# Mutating a nanobody against a RelE/ParE family toxin

The target is a bacterial RelE/ParE family toxin from a type II toxin-antitoxin system.

Target sequence: MSCIILKTRHFHRWARKAGLSDRALFHAVIEMSNGLIDADLGGGVVKKRIALPGQGKRGSTRTLLATNRDDRWIFVFGFEKHDRANVAVKELEALKLLAGDLLALNAAQISEALDSGNLLEVSDEACES

Starting nanobody, numbered sequentially along the chain: AVQLQASGGGFVQPGGSLRLSCAASGFTFDYYRDNWFRQAPGKEREFVSEIRTLGGSTYYADSVKGRFTISRDNSKNTVYLQMNSLRAEDTATYYCAKIAYDLGGGGLIDYWGQGTQVTVSS

This is the structural model for those sequences.
């Protein structure tokens, strides 16, 4: 069985540059599903810190997800701690509106977004219920 | 430079139909909403319709539901508003807009086209 964990195309481009693997993203969602969320920013947006491999505490990233805290987890934004301290107010406003759009999608609309590449699957078959 | 060009307005009798077009150039954002707004003389600009890039979800003001249909042709980078069963109260300048999610630091960015006039009169 596989879970459906998603990422936006924008996040995917960033994650590749940052060296953040789908396996790390998958592990983070498992932690969050067990209540280990670093911050609730409102509007369906949550924050999760994810360490970069081999870099310890210094190499951590911050990721933001759109989620209903149940069966939908979509990575939408990320940054490295070294590059910036926080998400700007305008960025968070845009992310909350995008999160609302993402959480309103039905299954057919998600399938269309995957087909078009607007959303990508986080591909790790280790996802279990 | 982002440019939006609205066209397709005109004079039509009540009950008639028009199709508005909004052609875009220079627009490269991944996620955005396409909107139509209208403004009658002496009134504030009001929402008419929206289509979203994610999932193709559409939304309509109550006053136009069932009569207007928004659609998008990605190959032409063009958004349409099919307006049927037109009424005198639909008379307005119609504007297209794109509301982009600039996740690279800009937040929400609005782009507006020049209006196209729709006049519904017997």

All structures and outcomes here are computational predictions, untested by experiment.

## 1. R52->Y and G106->E

Binder R52, in CDR2, forms a salt bridge with target D101, while G106, in CDR3, grazes target K90. The variant is predicted to bind worse than its parent, the best design so far. No reliable pose emerges, and neither mutation can be blamed alone.

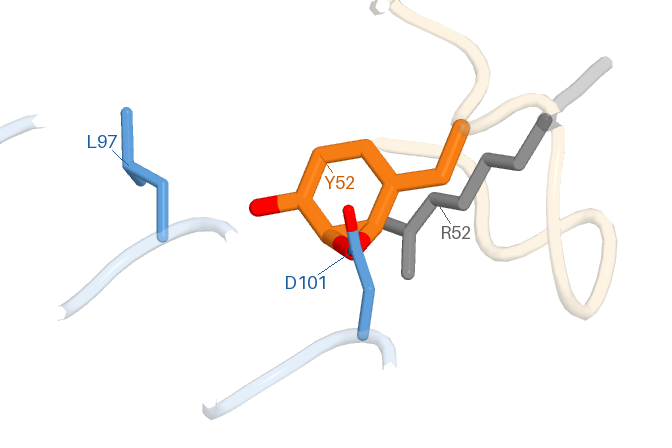
R52->Y, with the old side chain gray, the new one orange, and target L97 and D101 blue. Throughout, dashed lines are the polar contacts of just the one model drawn; the text follows the consensus of the predictions, so the two can differ.

## 2. Y31->G and L103->F

Binder Y31, in CDR1, contacts target T8, R9, L98 and N118; L103, in CDR3, rests against target H10, F77 and L95. Together the mutations are predicted to destabilize the complex. The pose is uncertain, but glycine may leave a gap, or phenylalanine may crowd its neighbors.

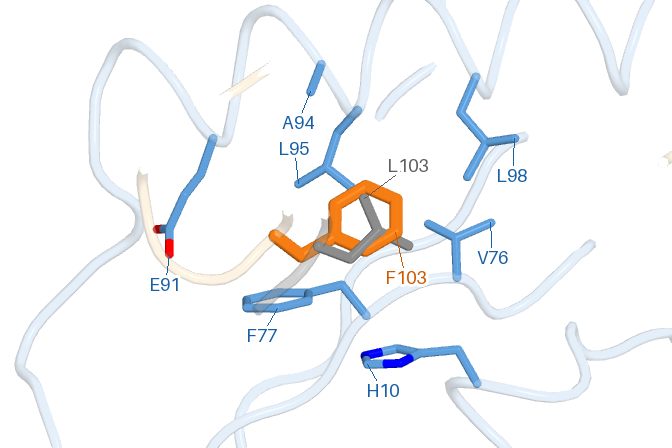
L103->F among target H10, F77, L95 and nearby residues.

## 3. G55->S

The backbone of binder G55, in CDR2, hydrogen-bonds to target Q109. With serine, the nanobody is predicted to bind worse. It cannot be placed reliably, though the loop may need glycine's backbone freedom.

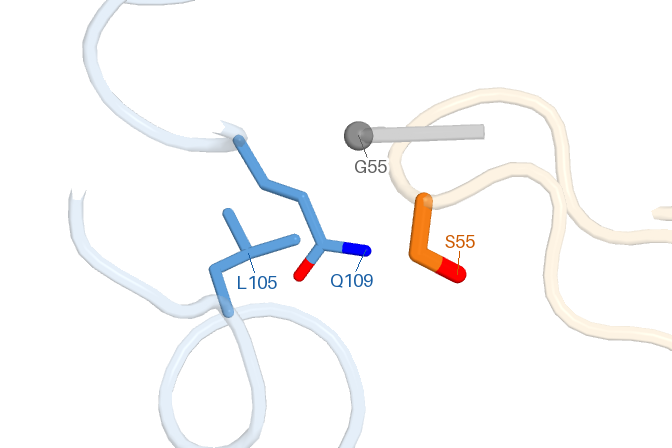
G55->S beside target L105 and Q109.

## 4. L103->Y and G107->M

Binder L103 sits against target H10, F77 and L95, and G107, also in CDR3, skims target K90, E91 and A94. Predicted binding worsens. Both mutations add bulk, but without a dependable pose, crowding is only a guess.

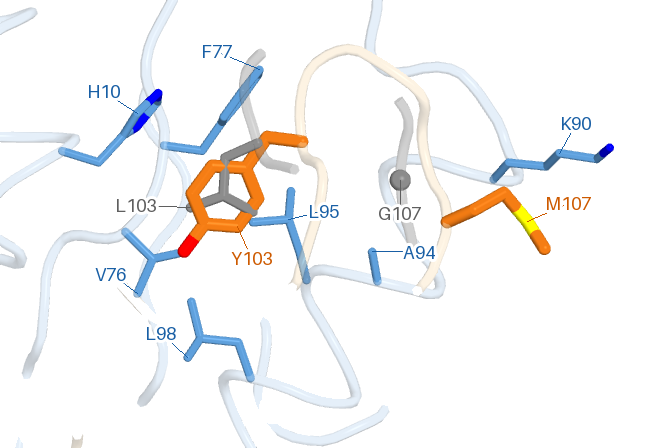
L103->Y and G107->M near target H10, F77, K90 and L95.

## 5. T53->S

Binder T53, in CDR2, only brushes target N118. Removing its methyl group is predicted to stabilize the complex, and this variant becomes the parent. Serine makes the same marginal contact, leaving the gain unexplained.

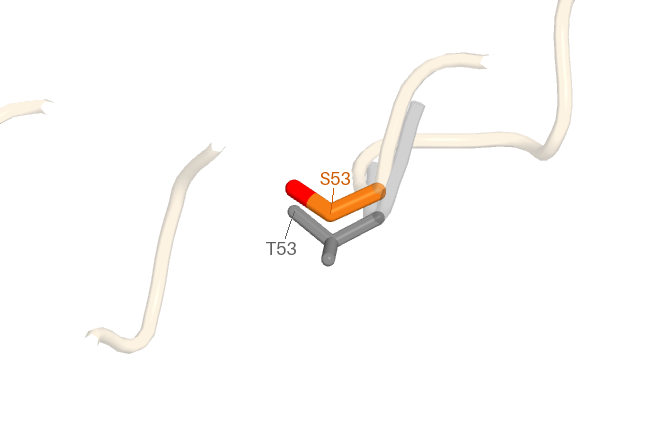
T53->S, with no target residue close enough to draw.

## 6. Y101->D

Binder Y101, in CDR3, lies across target L97, L98 and D101 and hydrogen-bonds to the last. The variant is predicted to bind worse. The new aspartate packs only against target A94, probably being too short and polar to cover the leucines.

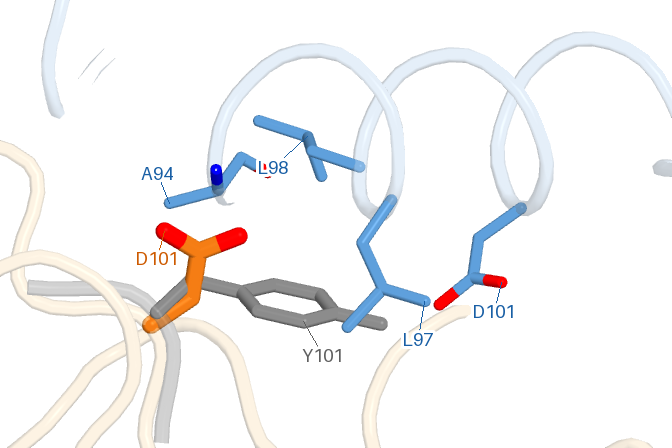
Binder Y101->D facing target A94, L97, L98 and D101.

## 7. R33->H

Binder R33, in CDR1, forms a salt bridge with target D101. Histidine is predicted to destabilize the complex. It offers a hydrogen bond instead, but as a shorter, mostly neutral residue it likely complements the acid less well.

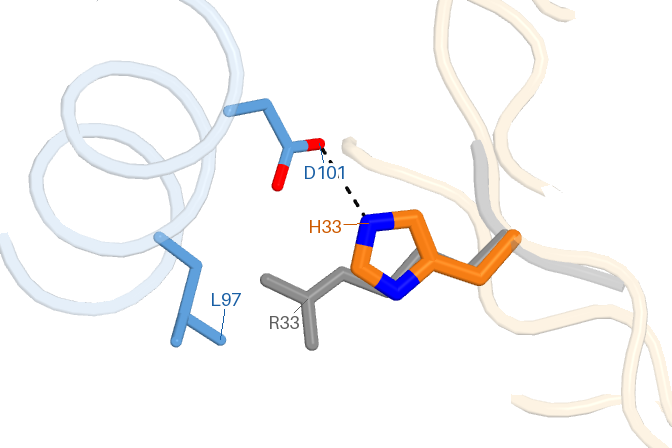
R33->H near target L97 and D101.

## 8. D30->L

Binder D30, in CDR1, makes salt bridges with target R9 and R13. Predicted binding is essentially unchanged, and the parent stays. Leucine still leans on target R9, suggesting that the bridges add little net stability, as is common near solvent.

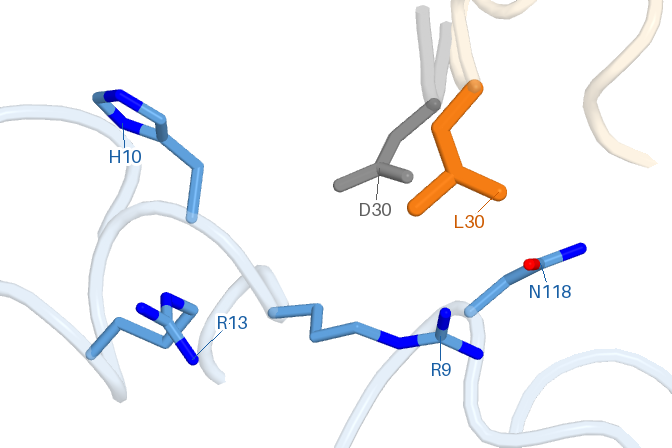
D30->L with target R9, H10, R13 and N118.

## 9. L108->D

Binder L108, in CDR3, nestles against target E93, A94 and L97. This variant is predicted to bind far worse. Aspartate still touches target L97 but lies near target E93, so charge repulsion probably compounds the loss of hydrophobic surface.

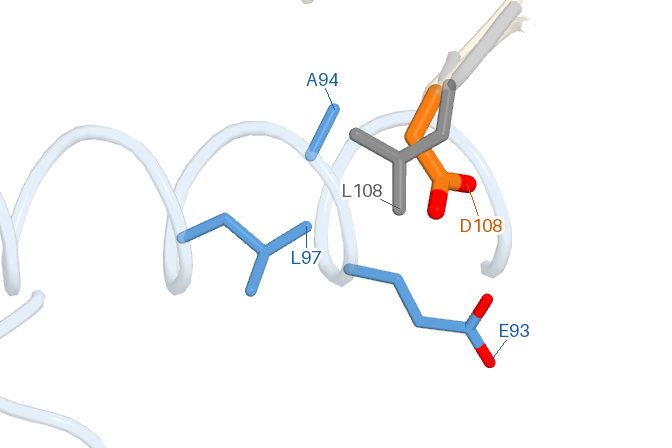
L108->D against target E93, A94 and L97.

## 10. R52->G

Binder R52 both packs against target D101 and pairs with its charge. Glycine is predicted to bind about as well, and is not kept. It hardly reaches the target, but binder S53 gains a backbone hydrogen bond to target D101, which may compensate.

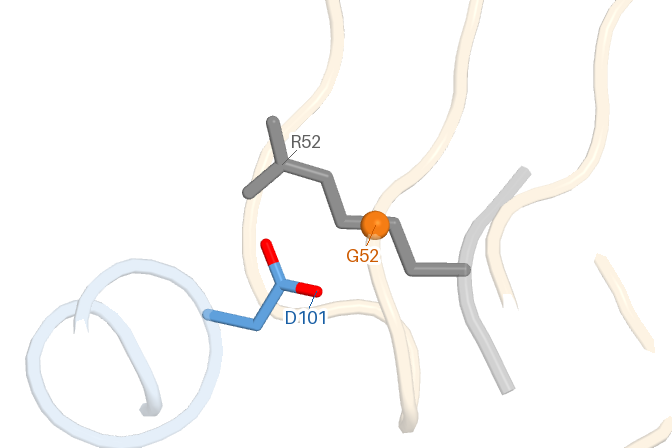
R52->G beside target D101.

## 11. Y101->L

Binder Y101 covers target L97 and L98 while hydrogen-bonding to target D101. Leucine is predicted to destabilize the complex. It retains both leucine contacts but loses the aspartate, so hydrophobicity alone seems insufficient.

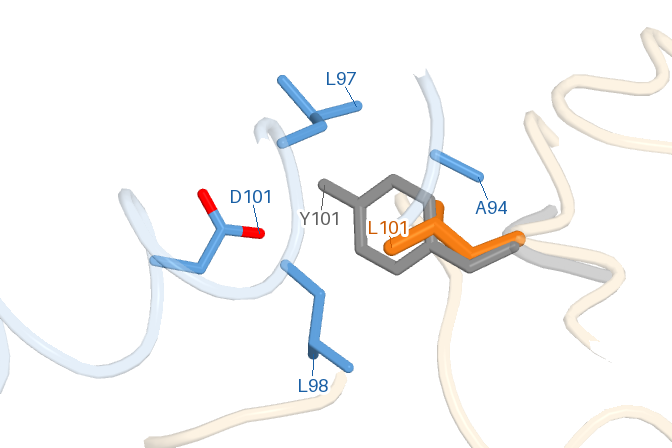
Binder Y101->L with target A94, L97, L98 and D101.

## 12. G56->A

Binder G56, in CDR2, has no consistent contact with the target. The alanine variant is predicted to bind better and becomes the parent. It meets target D101, A104 and L105, its methyl plausibly filling a small vacancy. Binder S53 also gains hydrogen bonds to target D101, although the salt bridges from binder R52 to target D101 and from binder D30 to target R13 disappear.

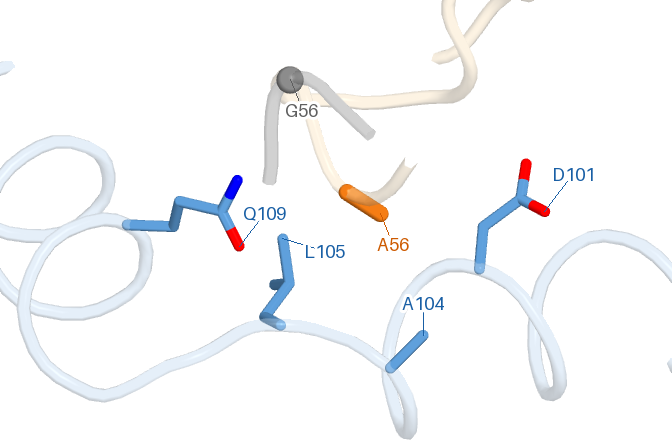
G56->A near target D101, A104, L105 and Q109, with the old binder laid onto the new pose.

## 13. G55->L

Binder G55 still hydrogen-bonds to target Q109 through its backbone. Leucine is predicted to destabilize the complex severely. It keeps that bond and adds packing with target D101, A104 and L105, but binder S53 loses its hydrogen bonds to target D101. The side chain may distort the loop, costing more than its new contacts repay.

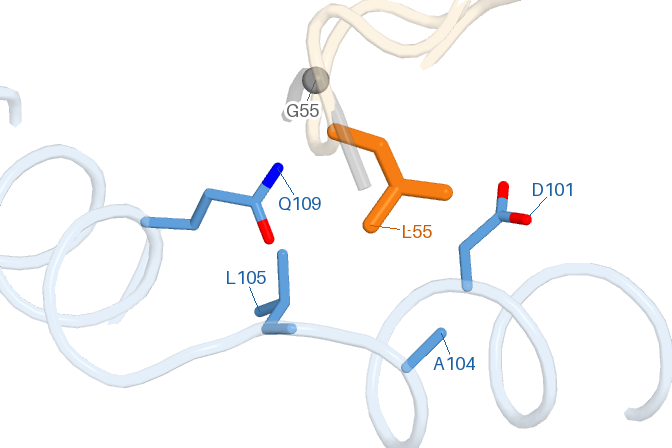
G55->L among target D101, A104, L105 and Q109.

## 14. R52->G

In the current parent, binder R52 touches target D101 without a salt bridge. This time glycine is predicted to bind worse. That contact fades, and binder S53 loses its side-chain hydrogen bond to target D101. Perhaps the compensation seen in variant 10 is unavailable because this parent already has the backbone bond.

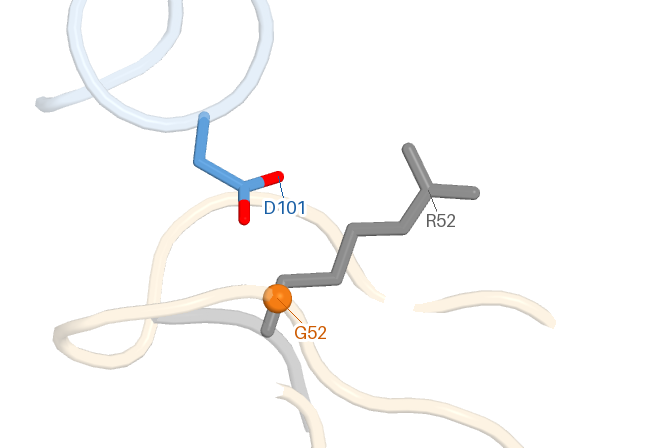
R52->G next to target D101.

## 15. G55->H and Y101->W

Binder G55 bonds to target Q109, while binder Y101 engages target A94, L97, L98 and D101. The double mutant is predicted to bind worse. Histidine lies against target L105, Q109 and E112; tryptophan keeps the hydrophobic contacts but hydrogen-bonds to the backbone of target A94. Target D101 loses hydrogen bonds from binder positions 53 and 101, so either mutation could be responsible.

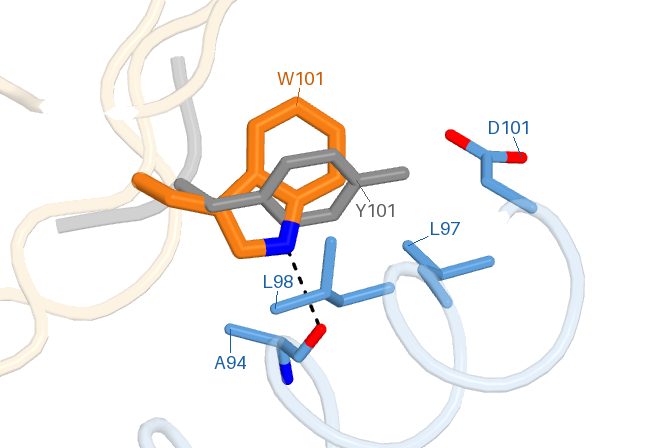
Binder Y101->W over target A94, L97, L98 and D101.

## 16. S53->R and Y101->K

Binder S53 and Y101 both hydrogen-bond to target D101, and the tyrosine also covers target A94, L97 and L98. The variant is predicted to bind much worse, with no trustworthy pose. Positive charge near an acid apparently cannot substitute for fit, though the two effects are inseparable here.

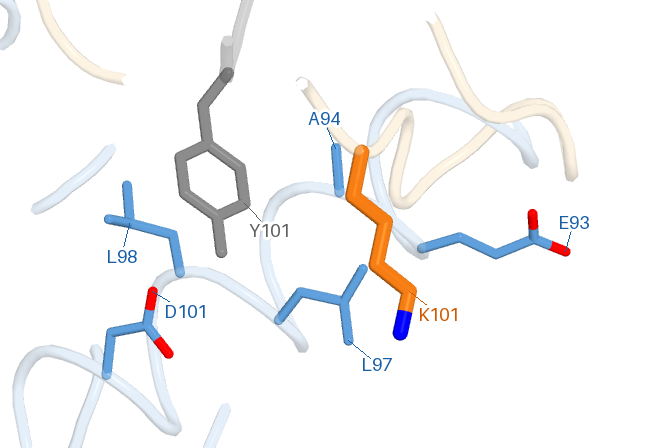
Binder Y101->K near target E93, L97, L98 and D101, with the variant laid onto the parent's pose.

## 17. S53->R and G107->D

Binder S53 hydrogen-bonds to target D101, and binder G107 lightly touches target K90, E91 and A94. The pair is predicted to destabilize the complex greatly. Aspartate gains a salt bridge to target K90, but arginine leaves target D101 and merely grazes target N118. Sharing S53->R with variant 16 casts suspicion on that mutation without isolating it.

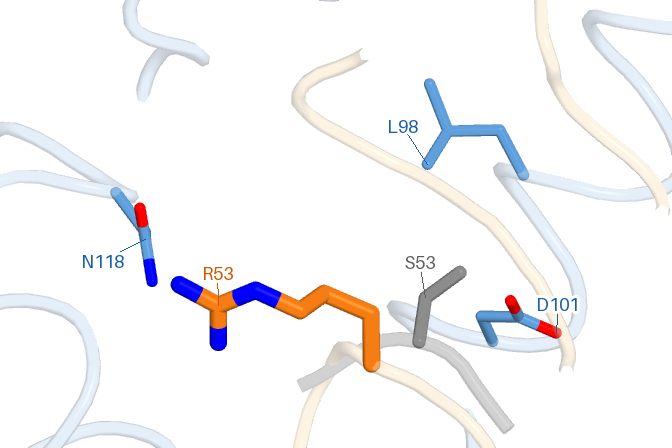
S53->R with target L98, D101 and N118.

## 18. Y31->H and G106->E

Binder Y31 rests on target T8 and L98 and hydrogen-bonds to the backbones of target R9 and N118; binder G106 scarcely reaches target K90 and E91. This variant is predicted to bind better, and both mutations are kept. Histidine contacts target L98 and hydrogen-bonds to target N118, while glutamate forms a salt bridge with target K90. The charge pair may help, but neither mutation is tested alone, and variant 1 also carries G106->E.

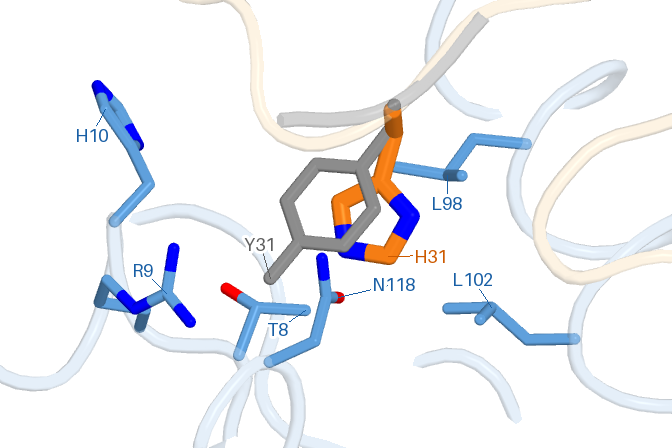
Y31->H near target T8, R9, L98 and N118.

## What this target wants from a binder

Variant 18 is the best design overall. Carrying Y31->H, T53->S, G56->A and G106->E, it is predicted to bind far better than the starting nanobody, with a confidently modelled interface.

Final sequence: AVQLQASGGGFVQPGGSLRLSCAASGFTFDHYRDNWFRQAPGKEREFVSEIRSLGASTYYADSVKGRFTISRDNSKNTVYLQMNSLRAEDTATYYCAKIAYDLGGEGLIDYWGQGTQVTVSS

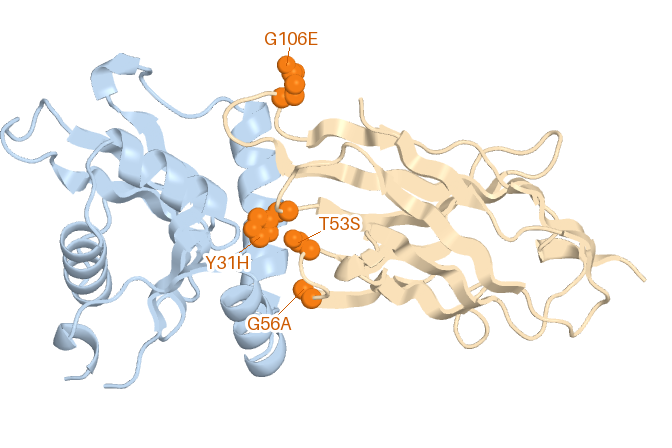
The final complex, with the target pale blue, the binder pale orange, and side chains that differ from the start as orange spheres.

The predictions favor hydrophobic cover for the target's helical A94, L95, L97 and L98, supplied by binder Y101, L103 and L108. They also favor polar partners around target D101: the charge of binder R33, the hydroxyl of binder Y101 and the backbone of binder S53. In CDR2, small residues fare best at 53, 55 and 56: serine, glycine and alanine, respectively. Binder H31 and E106, facing target N118 and K90, are favored as a pair.

Binder position 30 appears to tolerate losing its charge, whereas R52 is worth keeping once A56 is present. The predictions argue against an acid at binder position 108 beside target E93, against replacing binder R33, G55 or Y101, and, less certainly, against arginine at 53 or aromatic rings at 103.